Researcher: The target is an Imm59 family immunity protein from Lactobacillaceae: MDEKSAKKIITNENLDVNWFNAHELRPYEMVISKVDGRYAVFGTDERAGVWGLITKFDDEEKALDDLIKKARIKI

The starting antibody Fv, numbered sequentially along each chain, is: VH: EVQLQQSGAELVKAGASVKLSCPASGLDFTESIMHWVKQRPEQGLEWIGRIIVIKRSAKFDPKFQGKATITADTSSNTAYLQLSSLTSEDTAVYYCARQESFALLYWGQGTTLTVSS VL: DIQMTQSSSSFSVSLGDRVTITCKATEDINKLLAWYQQKPGSAPRLLISGASTLQTGVPSRFSGSGSGKDYTLSITSLQTEDVATYYCQQTLLIPLTFGGGTKLEIK

The two are predicted to dock like this:
């Protein structure tokens, strides 16, 4: 999905997403950021630390698909 | 192997309530997003709503607000659809389905609900 | 709410035909569209997700295409087992609405 569609879903479903470093890391959210020309997707724990694996993508649309899938089930 | 084994056919009087069950196996139920879909006789598919199991968060089509309740029980790996104040318009087959990515990949066999006067 | 329209409710078809089923959304759904096949007495079966991604185990004679509001499902060589009703569904915004369905019937 493109950025416009991802933002629509985030708003429509009230998903907890930190959108391209819009703010510092918060507990229990999904994060998407751009690092060295690649897109990183990861969740945060109760201490706002990285929870689990950081998944990296060259394609933004694949990164946004992954972000939305994970943000739906993230506590 | 993922299976959604829906409860058997129901015959219920108008004005009553019914609770349809969708036991799931072969999957991580806690990470599931479970949907319910209505199909009236000789009619198309109608999306009722979905529940994000781990969040216990249900969302519905506005047409089903107040008619339908979707719940889940992680101890039995079962999703439920409750329908209240039954009318003849509620006579249909009800499917449960599990979302995979952005579509409904796994479907139950359907439960036929008949509402009698 | 996003409404989904399938312009034809039924087609009369012959074995080996190329069949094209259309689906139109009231808003741009950015390829967040699924296609399902349903045979009488059975649950729907997912054929295609993301407008064009063929589900594992679905024959390669099925394909999906489209963008924006306009989407198509194609069958390049119709088989007897393809006689069914086909539904599109937009998967962008709740409520996740279905099209009205298109039934294939043998001539």
């Amino acid at each position: 999905m493109d950025e416009k569609s991802a933002k629509k879903i985030i708003t429509n479903e009230n998903l907890d997403v930190n959108w391209f470093n819009a703010h510092e890391l918060r507990p229990y959210e999904m994060v998407i950021s751009k690092v060295d020309g690649r897109y990183a997707v990861f969740g945060t724990d109760e201490r706002a630390g990285v929870w689990g694996l950081i998944t990296k993508f060259d394609d933004e649309e694949k990164a946004l698909d992954d972000l939305i899938k994970k943000a739906r089930i993230k506590i | 192997e993922v299976q959604l084994q829906q409860s058997g056919a129901e015959l219920v009087k108008a004005g009553a309530s019914v609770k349809l069950s969708c036991p799931a196996s072969g999957l991580d139920f806690t990470e599931s997003i479970m949907h319910w879909v209505k199909q009236r006789p000789e009619q198309g598919l109608e999306w009722i709503g979905r529940i994000i199991v781990i969040k216990r968060s249900a969302k519905f089509d506005p047409k089903f607000q107040g008619k339908a309740t979707i719940t889940a029980d992680t101890s039995s790996n079962t999703a439920y659809l409750q329908l209240s104040s039954l009318t003849s318009e509620d006579t249909a087959v009800y499917y449960c389905a599990r979302q995979e990515s952005f579509a409904l990949l796994y479907w139950g066999q359907g439960t036929t609900l008949t509402v009698s006067s | 709410d996003i409404q989904m329209t399938q312009s034809s409710s039924s087609f009369s078809v012959s074995l080996g035909d190329r069949v094209t089923i259309t689906c139109k959304a009231t808003e741009d759904i950015n390829k967040l569209l699924a296609w399902y096949q349903q045979k009488p007495g059975s649950a729907p079966r997912l054929l295609i997700s993301g407008a064009s991604t063929l589900q594992t185990g679905v024959p390669s004679r099925f394909s999906g295409s489209g963008s924006g509001k306009d989407y198509t499902l194609s069958i390049t060589s119709l088989q007897t087992e393809d006689v069914a009703t086909y539904y599109c569904q937009q998967t962008l915004l709740i409520p996740l609405t279905f099209g009205g369905g298109t039934k294939l019937e043998i001539k």

Where do they meet?

Modeller: The heavy chain mainly covers the target's C-terminal stretch, from Asp65 to Ile75. The light chain meets target Met1, Asp2 and the helix carrying Ser5 through Glu13. All structures and binding changes here come from computational prediction, not measurement.

Researcher: Each step builds on the best design so far, the reference. How does heavy-chain Phe102Tyr stack up against the start?

Modeller: Far behind in predicted binding. This CDR-H3 phenylalanine rests against target Met1, Asp65, Ile68 and Lys69. Tyrosine adds only a hydroxyl, but the variant has no reliable placement, leaving the loss unexplained.

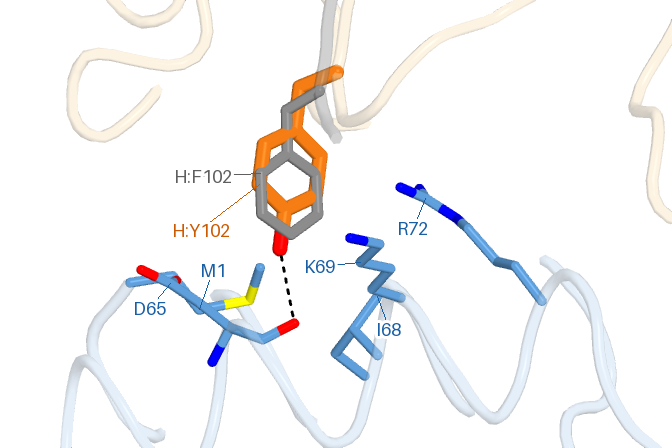
Heavy-chain Phe102Tyr (old side chain gray, new orange) with target Met1, Asp65, Ile68 and Lys69 (blue). In every panel, a dashed line is a polar contact in that particular model; the discussion ignores those that don't recur across predictions.

Researcher: Does light-chain Leu32Thr hurt binding?

Modeller: Yes, predicted binding suffers badly. The CDR-L1 leucine touches target Met1, and the variant cannot be placed confidently. Smaller, polar threonine may suit that greasy neighbor poorly.

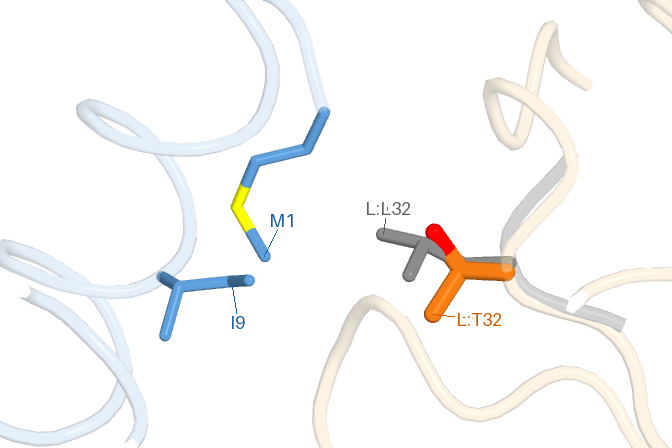
Light-chain Leu32Thr with target Met1 and Ile9.

Researcher: Would heavy-chain Phe102Tyr with light-chain Asn30Asp bind better or worse?

Modeller: Better, by prediction, and the pair becomes the reference. The tyrosine hydrogen-bonds to target Asp65's backbone. The aspartate bonds to target Ser5 and the backbone of Asp2, despite that residue's like charge. Since tyrosine alone fares badly, the aspartate apparently makes the difference.

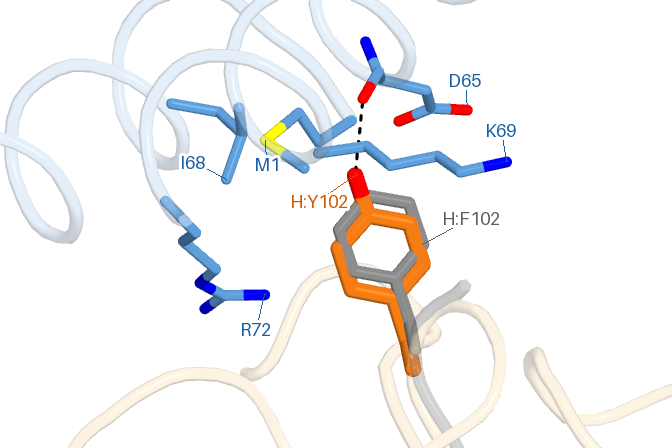
Heavy-chain Phe102Tyr with target Met1 and Asp65.

Researcher: What do heavy-chain Tyr102Leu and light-chain Asp30Ser do to the complex?

Modeller: They are predicted to weaken it greatly. Leucine only grazes target Met1 and loses the bond to Asp65. Serine keeps target Ser5 but releases Asp2. Either loss could matter.

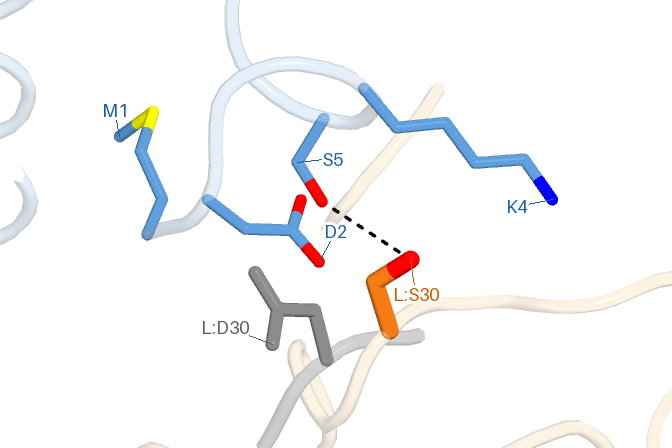
Light-chain Asp30Ser with target Asp2 and Ser5.

Researcher: Does light-chain Leu96Trp gain affinity?

Modeller: Yes, predicted affinity improves, and it joins the reference. The CDR-L3 leucine has no steady contact, and tryptophan merely brushes target Arg72. Elsewhere, light-chain Glu27 gains a salt bridge to target Lys8, while heavy-chain Tyr102 stops packing against target Asp65. The larger ring may act indirectly.

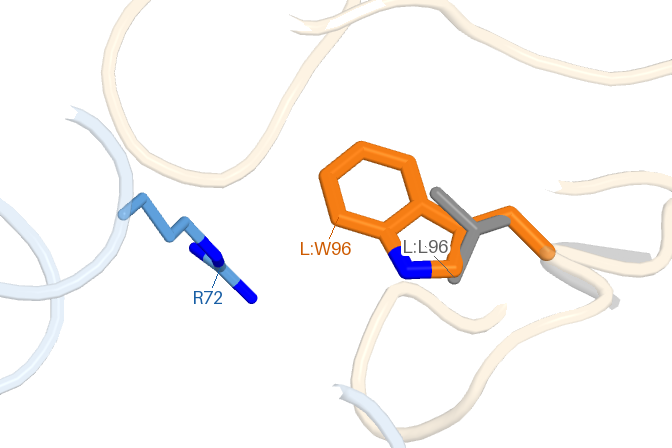
Light-chain Leu96Trp with target Arg72.

Researcher: Does light-chain Leu92Pro with Leu93Val outperform the reference?

Modeller: No, it is predicted to underperform severely, with no dependable pose. These CDR-L3 leucines cover target Ser5, Lys8, Ile9 and Asn12. Shorter side chains probably cover that helix less well, and proline may distort the loop.

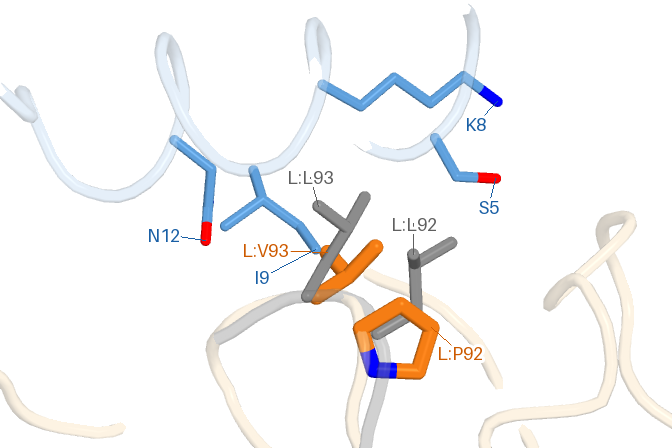
Light-chain Leu92Pro and Leu93Val, overlaid on the earlier pose, with target Ser5, Lys8, Ile9 and Asn12.

Researcher: How does heavy-chain Lys55Asn compare?

Modeller: Far behind in modelled binding, and its placement is uncertain. The CDR-H2 lysine lies against target Ile73 and hydrogen-bonds to the backbone of Ala71 and Arg72. A helix end exposes carbonyls that suit an amine, and asparagine may not reach them.

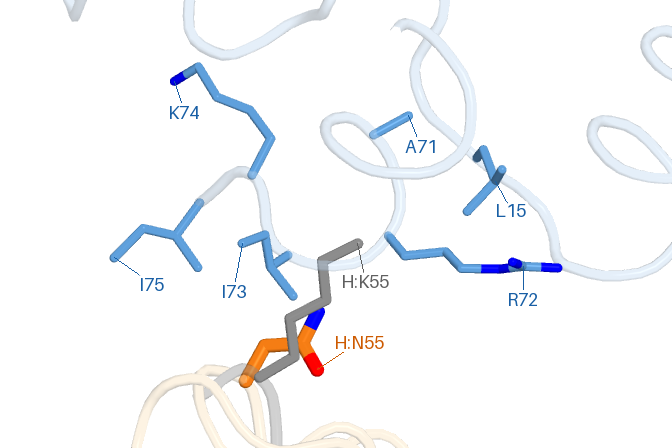
Heavy-chain Lys55Asn, overlaid on the earlier pose, with target Ala71, Arg72 and Ile73.

Researcher: Is there any harm in combining heavy-chain Glu31Met, Ser57Asp, Gln99Glu and Ser101Asp?

Modeller: No, they help predicted binding, and all four enter the reference. In CDR-H3, faint contacts with target Arg72 give way to salt bridges: Glu99 to target Arg72, and Asp101 to target Lys69. Met31 in CDR-H1 packs against target Ile73, which glutamate only skims, while heavy-chain Asp57 has no steady partner. Charge pairing plausibly helps, but no edit is isolated.

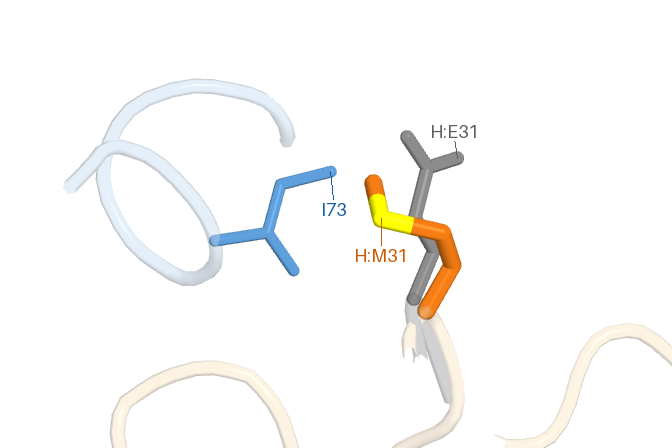
Heavy-chain Glu31Met with target Ile73.

Researcher: Would heavy-chain Ile54Val with light-chain Ile94Met bind better or worse?

Modeller: About the same, as computed, so neither is kept. Valine retains target Ile75 but loses Ile73. Methionine preserves the packing against target Glu13 and the bond to Asn12, which uses the binder's backbone and so may tolerate different side chains.

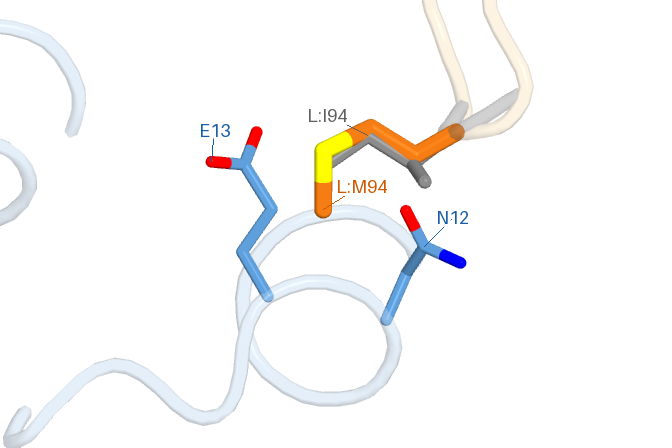
Light-chain Ile94Met with target Asn12 and Glu13.

Researcher: What do heavy-chain Ile33Val, Ile54Leu and Glu99Gln, plus light-chain Leu92Gly, do to the complex?

Modeller: They weaken it sharply in the prediction. Packing on target Ile73 and Ile75 fades, and the salt bridge to Arg72 disappears. Glycine gains a backbone bond to target Arg72 but leaves Ser5 and Ile9. The blame cannot be divided.

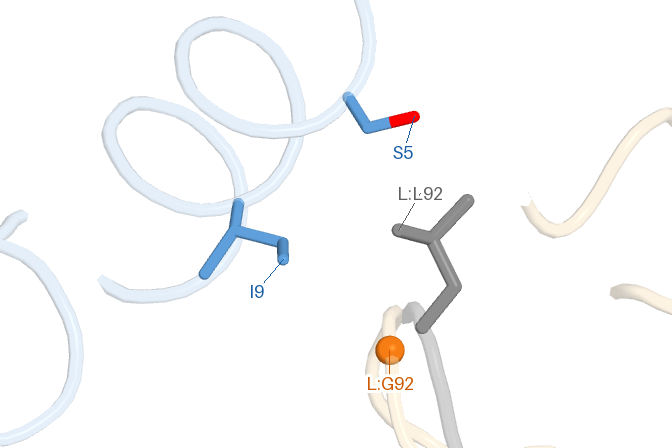
Light-chain Leu92Gly with target Ser5 and Ile9.

Researcher: Do heavy-chain Ile54Leu and Lys55Val, with light-chain Asp28Glu and Leu93Lys, raise affinity?

Modeller: No, expected affinity falls steeply, and no trustworthy pose emerges. Valine cannot reproduce lysine's bonds to the target backbone at Ala71, Arg72 and Lys74, and the new lysine might repel target Lys8. Both explanations are inferences.

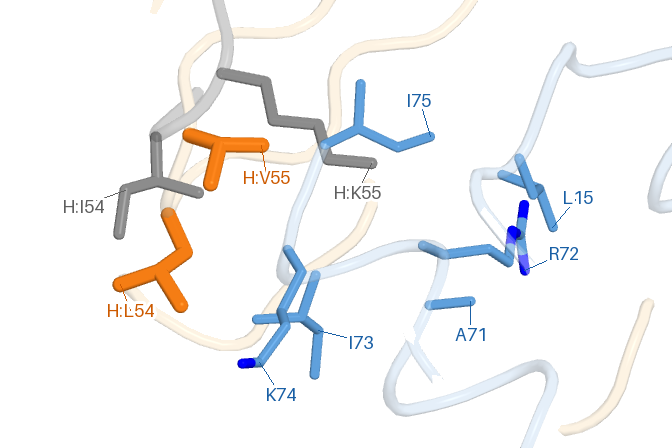
Heavy-chain Lys55Val and Ile54Leu with target Ala71 through Ile75.

Researcher: Do heavy-chain Met31Leu, Asp101Asn and Tyr102Phe, with light-chain Asp30Trp, beat the reference?

Modeller: No, they are predicted to underperform. Phenylalanine touches more of the target, but asparagine loses the bridge to target Lys69, leucine hardly reaches target Ile73, and tryptophan gives up the hydrogen bonds to target Asp2 and Ser5. Added packing apparently cannot compensate.

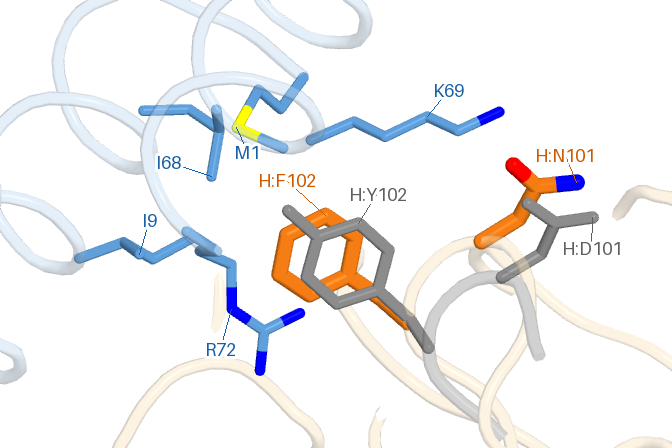
Heavy-chain Tyr102Phe and Asp101Asn with target Met1, Ile68, Lys69 and Arg72.

Researcher: Where does heavy-chain Asp101Leu with light-chain Asp28Tyr, Leu32Tyr and Leu93Phe stand?

Modeller: Far behind on predicted binding. Light-chain Tyr32 gains contacts with target Met1 and Asp65, but the salt bridges to target Lys69 and Lys8 vanish, as does light-chain Asp30's bond to target Ser5. The bulky rings may shift the fit.

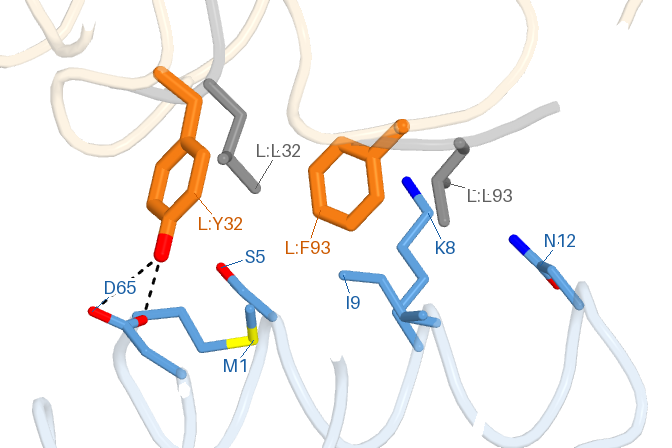
Light-chain Leu93Phe and Leu32Tyr with target Met1, Lys8, Ile9 and Asp65.

Researcher: Does light-chain Asp30Asn alone hurt?

Modeller: Yes, predicted binding suffers. Asparagine removes the like charge beside target Asp2 and still bonds to it and Ser5. Aspartate's bond specifically to the target backbone may matter, though the contacts don't settle it.

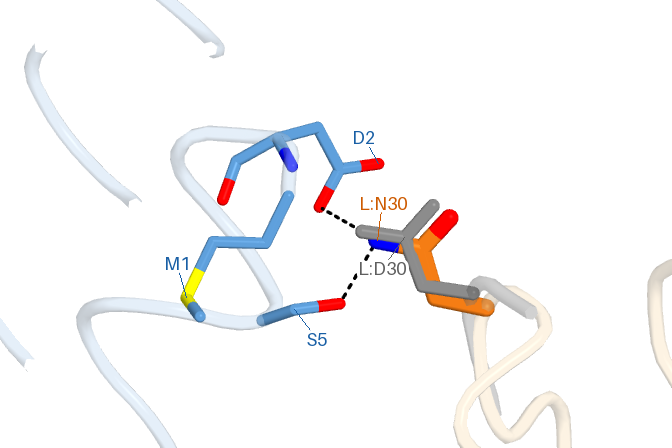
Light-chain Asp30Asn with target Met1, Asp2 and Ser5.

Researcher: Is heavy-chain Ile52Val with light-chain Asp30Asn better or worse?

Modeller: Worse than the reference, as modelled. The shorter CDR-H2 valine keeps target Ile73 but loses Arg72, and asparagine loses target Asp2. Since the light-chain edit hurts alone, valine's share is unclear.

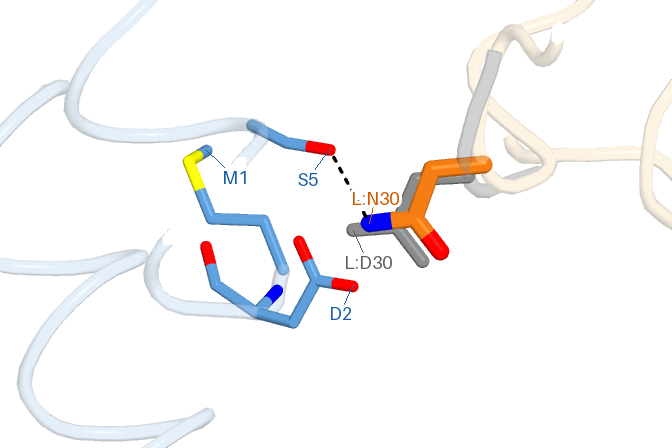
Light-chain Asp30Asn with target Asp2 and Ser5.

Researcher: What does heavy-chain Asp101Arg with light-chain Asp30Asn do to the complex?

Modeller: It is expected to weaken it. Arginine cannot pair with target Lys69 and finds no steady partner, while asparagine bonds only to target Ser5. Again, this step cannot separate their costs.

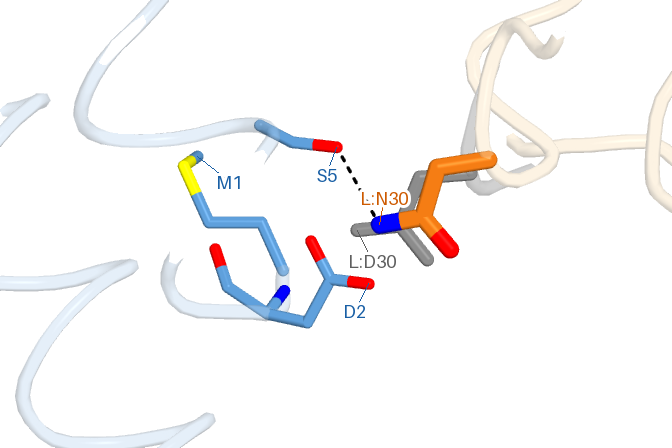
Light-chain Asp30Asn beside target Met1, Asp2 and Ser5.

Researcher: Do heavy-chain Ile52Lys and Tyr102Ile improve affinity?

Modeller: No, computed affinity drops greatly. Lysine gains a salt bridge to target Glu13 but leaves Ile73, and isoleucine loses target Ile68 while scarcely touching Met1. Heavy-chain Lys55 trades its bonds to target Ala71 and Arg72 for a bridge to Asp16. New charge pairs seem a poor exchange for that fit.

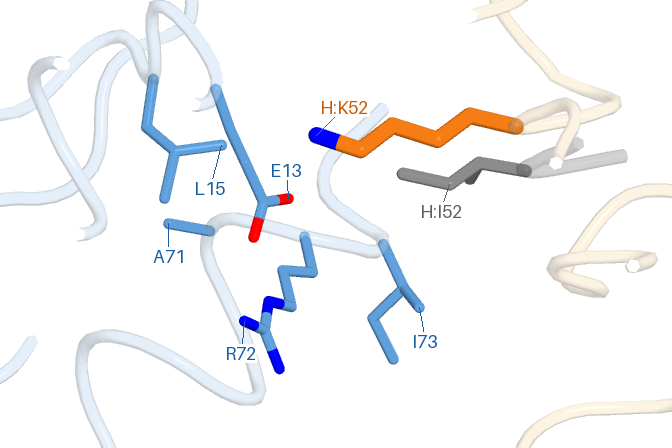
Heavy-chain Ile52Lys with target Glu13, Arg72 and Ile73.

Researcher: Which design comes out best?

Modeller: The one carrying heavy-chain Glu31Met, Ser57Asp, Gln99Glu, Ser101Asp and Phe102Tyr, with light-chain Asn30Asp and Leu96Trp. It is predicted to bind far better than the start, through a confidently modelled interface: VH: EVQLQQSGAELVKAGASVKLSCPASGLDFTMSIMHWVKQRPEQGLEWIGRIIVIKRDAKFDPKFQGKATITADTSSNTAYLQLSSLTSEDTAVYYCAREEDYALLYWGQGTTLTVSS VL: DIQMTQSSSSFSVSLGDRVTITCKATEDIDKLLAWYQQKPGSAPRLLISGASTLQTGVPSRFSGSGSGKDYTLSITSLQTEDVATYYCQQTLLIPWTFGGGTKLEIK

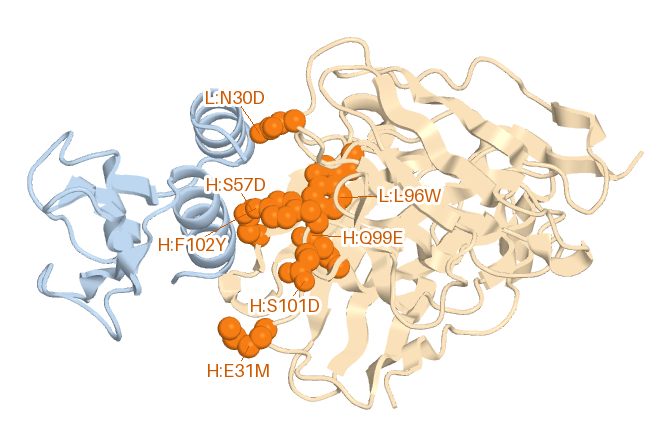
The final complex, target pale blue and binder pale orange, with changed side chains as orange spheres.

Researcher: What does this target want from a binder?

Modeller: On the heavy chain, the predictions favor hydrophobic side chains at 31, 33, 52 and 54 around target Ile73, and lysine at 55 for the backbone at the helix end. They favor acids at 99 and 101 facing target Arg72 and Lys69, and an aromatic ring at 102 over target Met1 and Ile68, although that evidence comes from combined edits.

On the light chain, they favor aspartate at 30, leucines at 32, 92 and 93 near the target's N-terminal region, and tryptophan at 96. Position 94 appears to accept methionine.

They argue against shortening heavy-chain Lys55, shrinking those light-chain leucines, using heavy-chain Tyr102 without light-chain Asp30, or trading established polar contacts for bulk.